Side-chain edits in a minibinder against an IS200-like transposase domain

The target, a transposase IS200-like domain-containing protein from an Erysipelotrichaceae bacterium: MARKARKETTSTLLSITQRSHQQLFRNDEDRKMMLEILKQAQATFDYECFAYCLLDEHIFKLILDTKGRSISTIMASILMSYSSYRQVEGKLFSGRFMSKELKSEKELEDEIELIHQKTNSQYNSFCFHCQEAKRPEEFKIKLDLHNLEIKQIDSSLNVEEAKLKLESWMRQKGCDPLEMKRNKSMRNQCIHEFRKTSNCSLKTLGLLFEISESSVSKILSTK

The starting binder, an 82-residue, three-helix minibinder: HSELFYELFNFLQDIFKEVSETFKDKDDEEIIRLYMILIMKMINKLKKKLKDVDGNEEAKKEIEKMMKHLENIYELLEDFLE

This is the structural model for those sequences.
């Protein structure tokens, strides 16, 4: 039996399906509350939403870009907030959410088409793709699918492997490790260049360079 | 909806964000287990408060309702680990 490859790559584009044991949306007031929760989660976790469907009474669906944040944290926040609003007896949600990784613009377009329904309802993101439909207030939907940067993160590269790879990279480039530690500009340039060739996660880069993941993210976004 | 509901909603969201940022070196399973520990600590504090309000039926019912809600959240988080 052939084994699967040890090295994995992870896209930040996810199609999410969450089921419920009990009636999830009793009426449109409940659907509006879920949209408010999605908006607040978007402000908190900085995810991008490409599509949603809140029409079914026992399932809701999202297509989003986590931008490297934990999908479990985002979903936990959404589900806890909605459960706190509903305060039903017993379990509202049934089991762990299902997630599907989307690895191309075509997969993203196909998945969006799959969860959209031809409807004027603001509780399905089809309304943003149809000029005749009213748009939900305050929740941001990304409509431009061209030139998407689909990020793939090599989650199989641990800190010790990344450290060895960094040491090899620095030797090849002639970089002085002591000078890098003393000079923030040189450190930041090394982070930029090493990221291009290593596919290290922001978490791993933070551990390697002894700075926070937030600092790594800021450095990489400024070029 | 009461002001208390909105305060609980914001409180939980802020706590989860803070935990996620503070413990970035932990995987998702470890972070979810930290959330579960925090929820259990909140439940235990409410159990102690129940003893303080003995004889006040309205306060007792409010605390029991809140405890039941937190127990449901704990079970939701357990499902994330399966």
């Amino acid at each position: 039996m052939a084994r699967k490859a040890r090295k994995e790559t992870t896209s930040t584009l996810l199609s999410i399906t969450q089921r419920s044991h009990q009636q999830l949306f009793r009426n449109d007031e409940d659907r509006k509350m879920m949209l408010e929760i999605l908006k607040q989660a978007q402000a908190t976790f900085d995810y991008e939403c490409f599509a949603y469907c809140l029409l079914d009474e026992h399932i809701f669906k999202l297509i989003l870009d986590t931008k490297g944040r934990s999908i479990s944290t985002i979903m936990a926040s959404i589900l806890m907030s909605y459960s706190s609003y509903r305060q039903v007896e017993g379990k509202l949600f049934s089991g762990r959410f299902m997630s599907k990784e989307l690895k191309s613009e075509k997969e993203l377009e196909d998945e969006i088409e799959l969860i959209h329904q031809k409807t004027n309802s603001q509780y399905n993101s089809f309304c943003f793709h149809c000029q005749e439909a009213k748009r939900p207030e305050e929740f941001k939907i990304k409509l431009d699918l061209h030139n998407l940067e689909i990020k793939q993160i090599d989650s199989s590269l641990n800190v010790e492997e990344a450290k060895l790879k960094l040491e090899s990279w620095m030797r090849q480039k002639g970089c002085d490790p002591l000078e890098m530690k003393r000079n923030k500009s040189m450190r930041n340039q090394c982070i930029h260049e090493f990221r291009k060739t290593s596919n290290c996660s922001l978490k791993t880069l933070g551990l390697l360079f002894e700075i926070s993941e937030s600092s790594v993210s800021k450095i990489l976004s400024t070029k | 909806h009461s002001e208390l509901f909105y305060e609980l909603f914001n409180f939980l969201q802020d706590i989860f964000k803070e935990v996620s940022e503070t413990f970035k070196d932990k995987d998702d399973e470890e972070i979810i287990r930290l959330y579960m520990i925090l929820i259990m600590k909140m439940i235990n504090k409410l159990k102690k408060k129940l003893k303080d309000v003995d004889g006040n039926e309205e306060a007792k019912k409010e605390i029991e309702k809140m405890m039941k809600h937190l127990e449901n959240i704990y079970e939701l988080l357990e499902d994330f680990l399966e």

The site centered on the target helix running from Ser72 to Tyr85, flanked by Gln40, Thr44 and Phe45 and by a loop spanning Gln87 to Phe97. All structures and binding changes here came from a computer model, and none was measured. Each step edited the binder and was compared with the working design, the best one up to that point.

1. Changing His1 to Met left the ranking about the same. Neither side chain held a steady target contact from this terminal position. The pose shifted, bringing binder Phe5 against target Gln87 and taking binder Leu12 off target Met80, with no clear net effect.

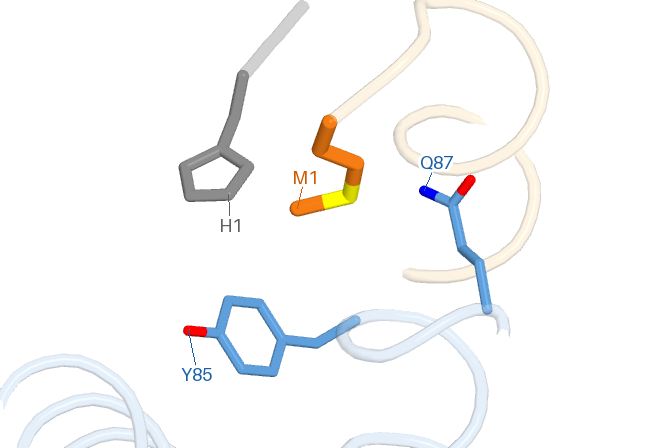
His1 to Met near target Tyr85 and Gln87, with the old side chain gray, the new one orange and target residues blue. Dashes in these pictures mark polar contacts in a single prediction; only those that persist from model to model count as bonds in the text.

2. With Asp79 to Gln, the modelled interface deteriorated. In helix 3, the aspartate had formed a salt bridge with target Lys91 and rested against Gly95. Glutamine lay against both but, being neutral, could not pair with the lysine's charge. That loss probably outweighed a new hydrogen bond from binder Asn10 to target Gln40.

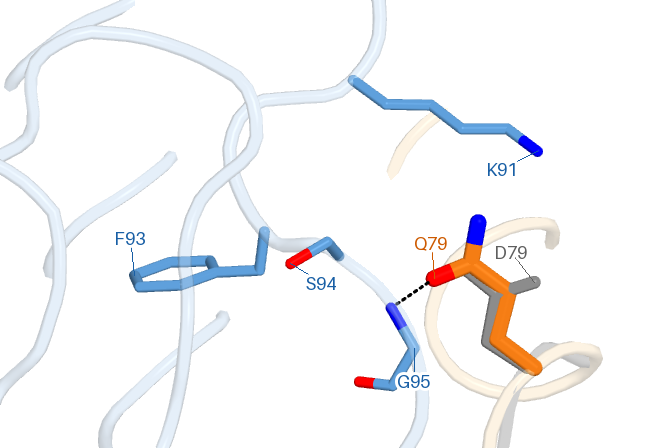
Asp79 to Gln beside target Lys91, Phe93 and Gly95.

3. Phe9 to Tyr made little difference to predicted affinity. This helix 1 ring had lain against target Gln40 and Ser81. Tyrosine hydrogen-bonded to Ser81 and contacted Ser84 instead of Gln40, apparently an even trade on this polar surface.

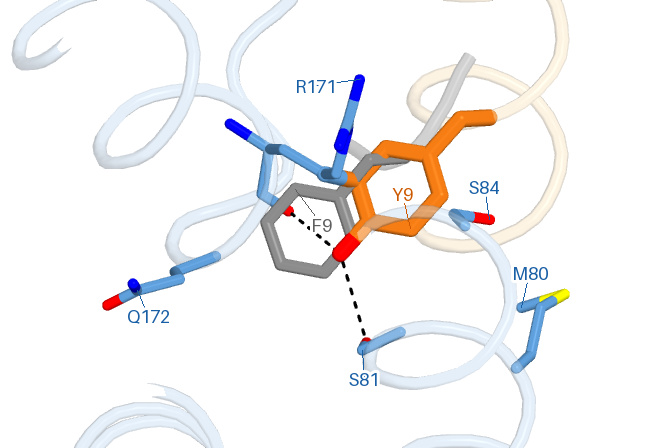
Phe9 to Tyr with target Met80, Ser81 and Ser84.

4. Phe16 to Tyr, together with Asp25 to Tyr, ranked worse. In helix 1, Phe16 had covered target Ala76 and Met80, whereas tyrosine met the more polar Gln40 and Ser77. Binder Leu12 also left Met80, and binder His69 lost its hydrogen bond to target Ser84. Loop position 25 had no lasting contact either way, making position 16 the likelier cause, though this pair could not establish that.

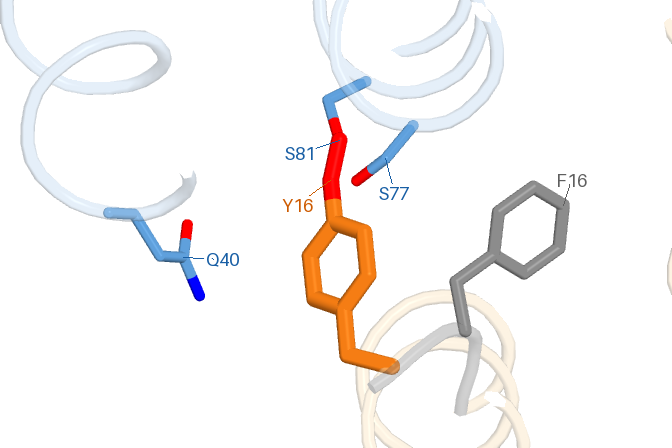
Phe16 to Tyr with target Gln40, Ser77 and Ser81.

5. Phe80 to Tyr was computed to be unfavorable. Near the end of helix 3, the phenylalanine had nestled among target Ser72, Met75, Ala76, Leu79 and Phe97. Tyrosine kept these neighbors and added contact with target Arg96, including a backbone hydrogen bond, so the contacts alone did not explain the result. Placing a hydroxyl in a largely nonpolar pocket may have been costly.

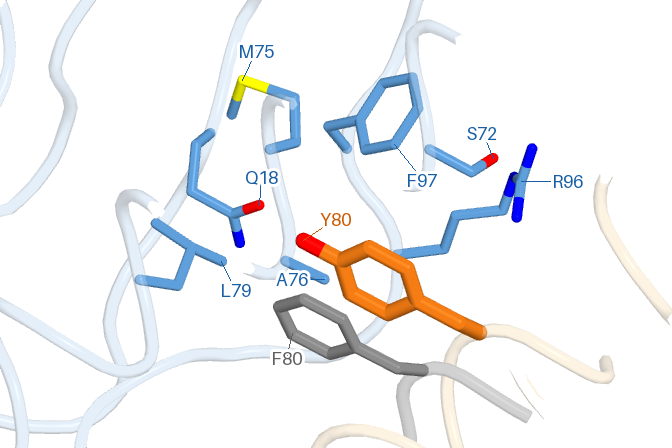
Phe80 to Tyr among target Met75, Ala76, Leu79, Arg96 and Phe97.

6. After Phe5 to Leu and Lys17 to Thr, predicted affinity was roughly unchanged. Both sat in helix 1. Leucine exchanged the ring's contacts with target Ser84 and Tyr85 for Gln87, while threonine only grazed target Thr44, where lysine had reached Thr44 and Phe45. Neither original side chain seemed essential, although opposing effects could have cancelled.

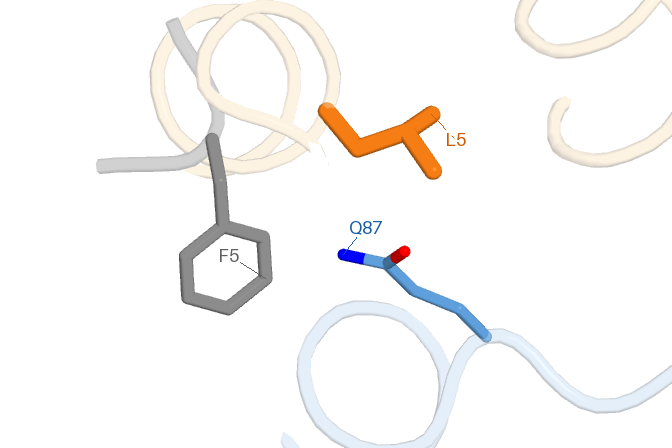
Phe5 to Leu beside target Gln87.

7. Phe16 to Tyr on its own ranked worse. The ring kept target Met80 this time but moved from Ala76 to Ser77, and binder Ile32 lost target Ser72. The hydroxyl was therefore enough to do harm without the Asp25 edit. In both tyrosine variants the ring left Ala76, suggesting a poorer fit to this nonpolar patch.

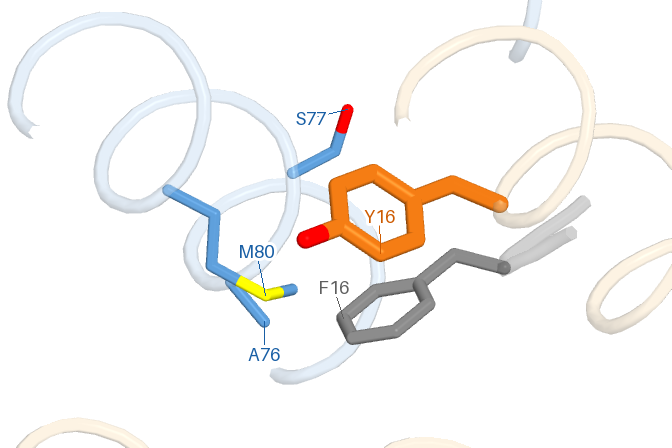
Phe16 to Tyr with target Ala76, Ser77 and Met80.

8. Predicted affinity fell with Glu75 to Val. Both residues merely brushed target Lys91, so no lost contact accounted for it. Valine removed a negative charge near that lysine and is also a poorer helix former, and either could have mattered in helix 3.

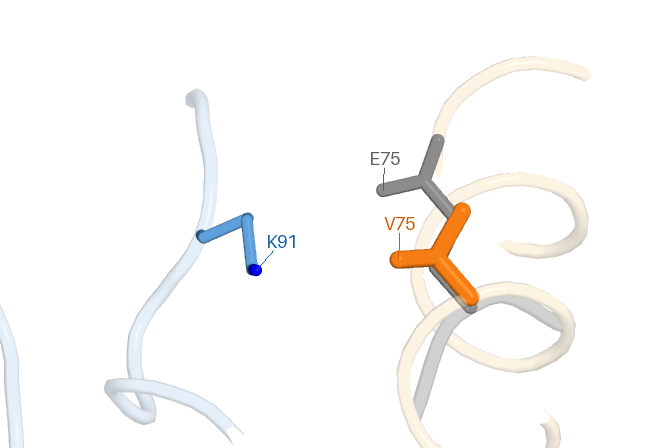
Glu75 to Val near target Lys91.

9. With Lys24 to Ala and His69 to Asn, the modelled interface improved greatly. In helix 3, His69 had rested on target Ser83 and Ser84, hydrogen-bonding to the latter. The smaller asparagine instead bonded to the backbone of Ser83 and lay against Gln87. As the pose shifted, binder Phe16 gained target Phe45 and binder Tyr35 gained target Met80, while binder Lys17 and Ile32 lost contacts.

Loop position 24 had no steady target contact before or after. A better-fitting amide at 69 was thus the more natural explanation, but neither edit was tested alone. Both were carried into the new working design.

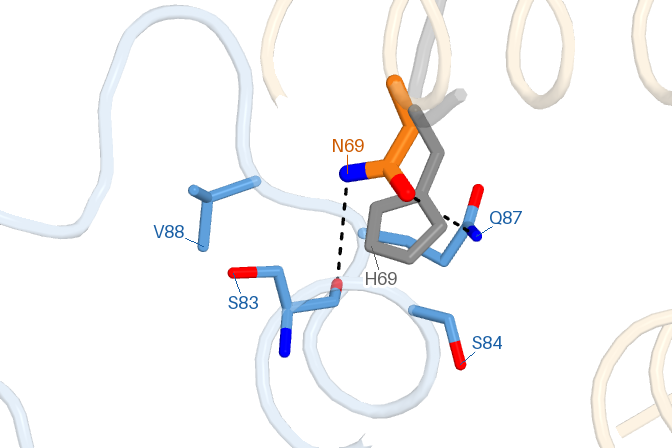
His69 to Asn with target Ser83, Ser84, Gln87 and Val88.

10. Phe23 to Asn ranked level with the working design. This loop position made no sustained target contact with either residue. Elsewhere, the salt bridge to target Lys91 passed from binder Asp79 to Glu75, hinting that either acid could serve as its partner.

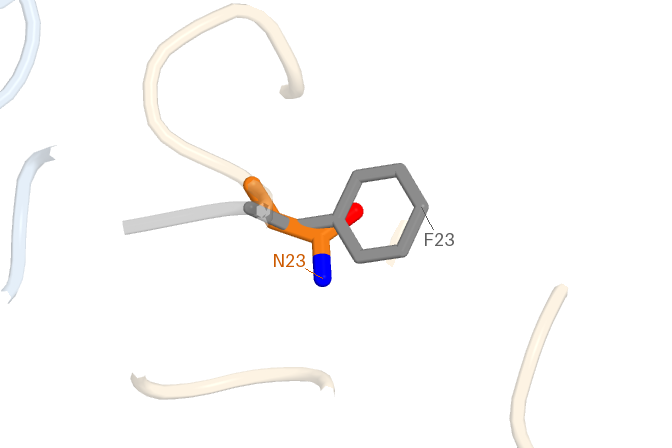
Phe23 to Asn, with no target residue close enough to draw.

11. Leu12 to His plus Leu77 to Phe was computed to be strongly unfavorable. Both leucines, in helices 1 and 3, had contacted target Met80. Their replacements still did, with histidine adding a hydrogen bond to target Ser84 and phenylalanine reaching Ala76. However, binder Phe16 lost target Phe45 and binder Tyr35 lost Met80. The new rings may have crowded the packing around the methionine, though their separate effects were unknown.

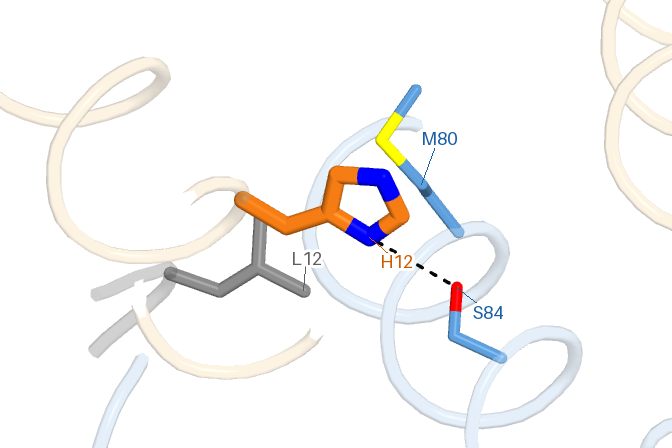
Leu12 to His with target Met80 and Ser84.

12. Lys26 to Ser had no appreciable effect on the modelled interface. Neither residue engaged the target consistently from this loop, and contacts elsewhere stayed as they were.

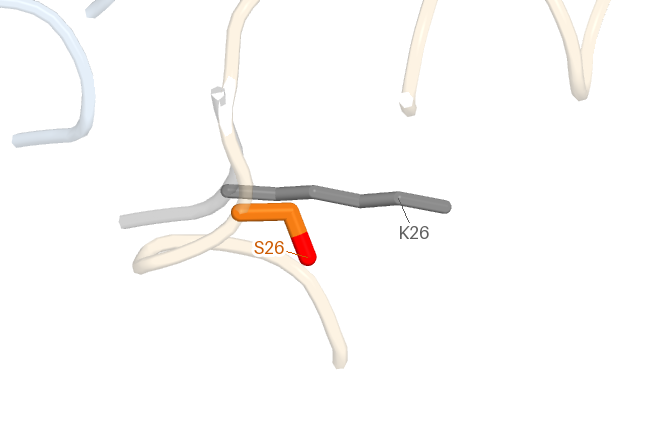
Lys26 to Ser, with no target residue within drawing range.

13. Combining Leu12 to His with Gln13 to Asn made predicted affinity fall sharply. Leucine's packing against target Met80 gave way to glancing histidine contacts with Met80, Ser81 and Ser84. Next door in helix 1, the shorter amide hydrogen-bonded to target Ser77 instead of Ser81. Either change could have loosened this helix's fit.

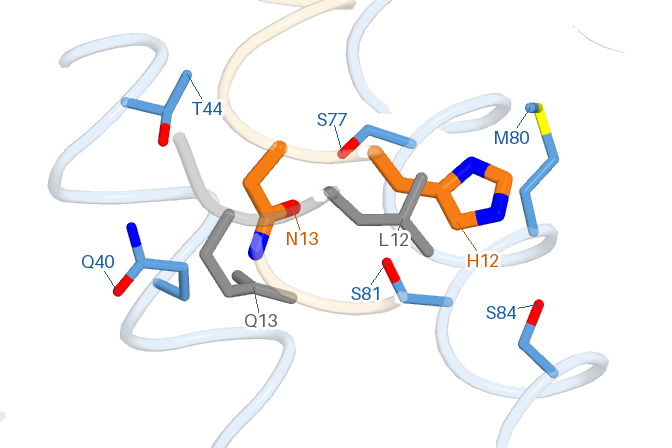
Leu12 to His and Gln13 to Asn with target Ser77, Met80, Ser81 and Ser84.

14. With Ile15 to Ser, predicted affinity rose. Neither residue held a steady target contact from this spot in helix 1, but binder Tyr35 in helix 2 gained a hydrogen bond to the backbone of target Thr73. The effect was presumably indirect, perhaps a smaller side chain letting the binder's helices settle differently. Ser15 joined the working design.

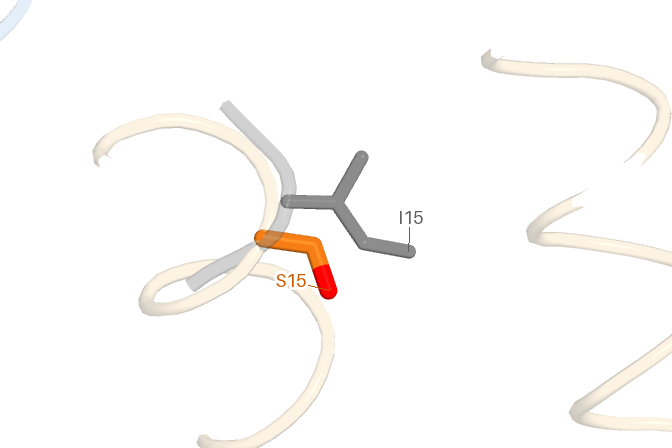
Ile15 to Ser, with no target residue near enough to show.

15. Leu12 to His with Asn72 to Ser ranked far worse. Leu12 had been only lightly touching target Met80 and Ser84, and histidine packed against the former and hydrogen-bonded to the latter. In helix 3, serine seemed too short to keep Asn72's hydrogen bond to the backbone of target Gly90. Binder Tyr35 also lost its bond to target Thr73. The damage could not be assigned to one edit.

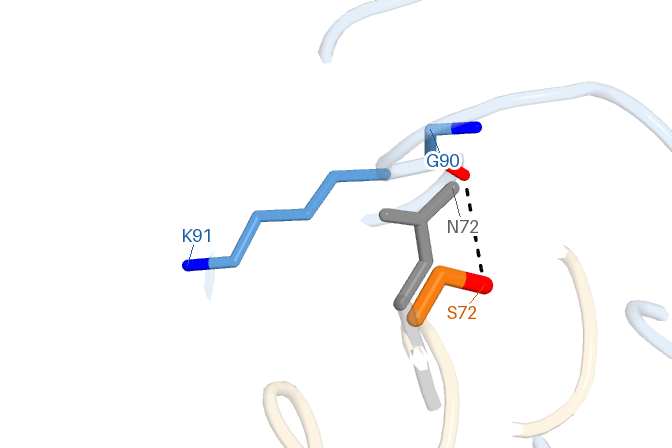
Asn72 to Ser beside target Gly90 and Lys91.

16. The modelled interface deteriorated markedly with Leu12 to His and Glu82 to Gln. Histidine sat more closely against target Met80 than leucine had, but binder Tyr35 lost its hold on target Thr73 and Ala76, and binder Ser20 left target Phe45. Terminal position 82 made no steady contact in either form. Every pair containing His12 had fared much worse, which implicated a polar ring beside the methionine, although it was never tested alone.

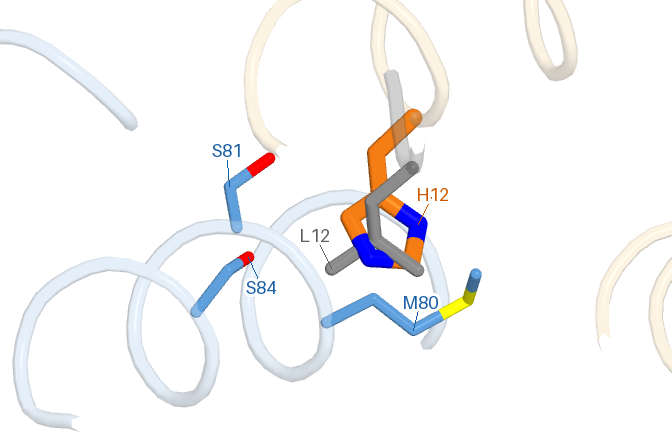
Leu12 to His with target Met80, Ser81 and Ser84.

17. Gln13 to Asn by itself ranked far worse. Asparagine retained the hydrogen bond to target Ser81, so the local contact offered no explanation. Binder Tyr35, however, lost its bond to target Thr73. A shorter side chain may have reached Ser81 only at the expense of the fit elsewhere. This also suggested that His12 need not have caused the decline in step 13.

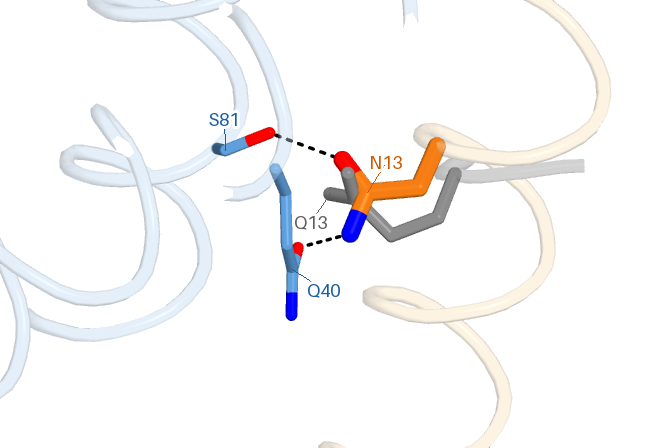
Gln13 to Asn with target Gln40 and Ser81.

18. Ile32 to Met and Tyr35 to Phe, both in helix 2, lowered predicted affinity steeply. Methionine lay against target Thr73, Ala76 and Ser77, where isoleucine had only skimmed Ser72 and Ala76. Phenylalanine kept target Met80 but lost the contacts with Thr73 and Ala76, including the backbone hydrogen bond that needed tyrosine's hydroxyl. In the shifted pose, binder Asp28 also traded target Ser70 and Ser72 for a salt bridge with Arg69. The missing hydroxyl was a plausible cause, but the longer methionine could also have displaced the helix.

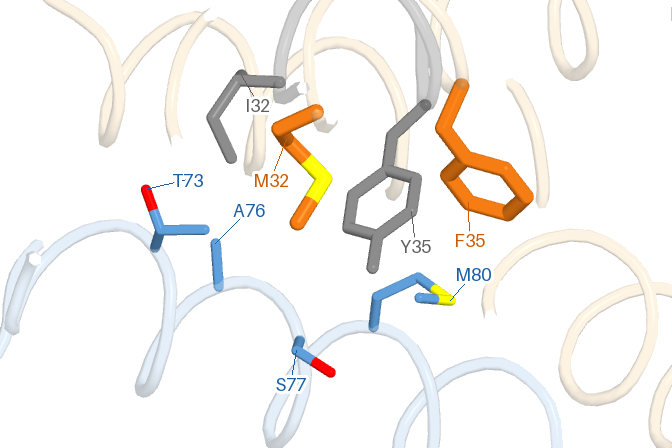
Tyr35 to Phe and Ile32 to Met with target Thr73, Ala76, Ser77 and Met80.

The best design came from step 14 and carried Ile15 to Ser, Lys24 to Ala and His69 to Asn. It ranked far better than the start and had a confidently predicted interface.

Its sequence: HSELFYELFNFLQDSFKEVSETFADKDDEEIIRLYMILIMKMINKLKKKLKDVDGNEEAKKEIEKMMKNLENIYELLEDFLE

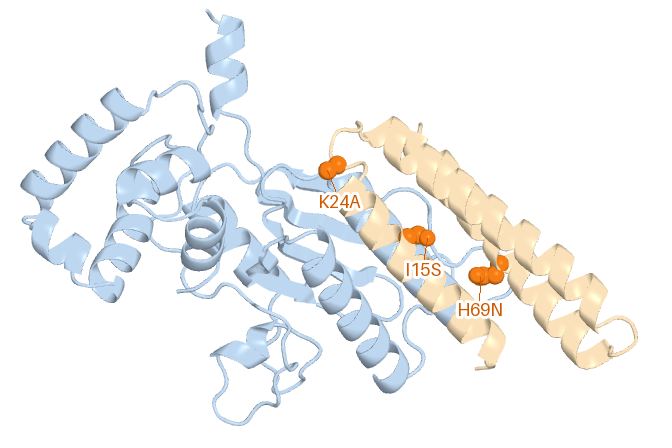
The final complex, with the target pale blue, the binder pale orange and side chains that differ from the start as orange spheres.

For this target, the predictions favored a nonpolar center with well-placed polar groups around it. Binder Phe16, Tyr35, Ile39, Ile73 and Leu77 surrounded target Met80, while binder Leu76 and Phe80 covered target Leu79 and the neighboring loop. Phenylalanine was preferred over tyrosine at binder positions 16 and 80.

Around that center, the favored binder had Gln13 reaching target Ser81, and Tyr35, Asn69 and Asn72 bonding to the target backbone at Thr73, Ser83 and Gly90. It also kept Glu75 and Asp79 near target Lys91 and a small serine at position 15. The evidence for binder positions 35, 69 and 72 came from paired edits and was less certain.

The predictions argued against shortening binder Gln13, removing either acid near target Lys91, and probably against histidine at binder position 12. Binder positions 1, 9, 23 and 26 tolerated the replacements tried. An extra hydrogen bond was not reliably favorable, especially when contacts elsewhere were lost with it.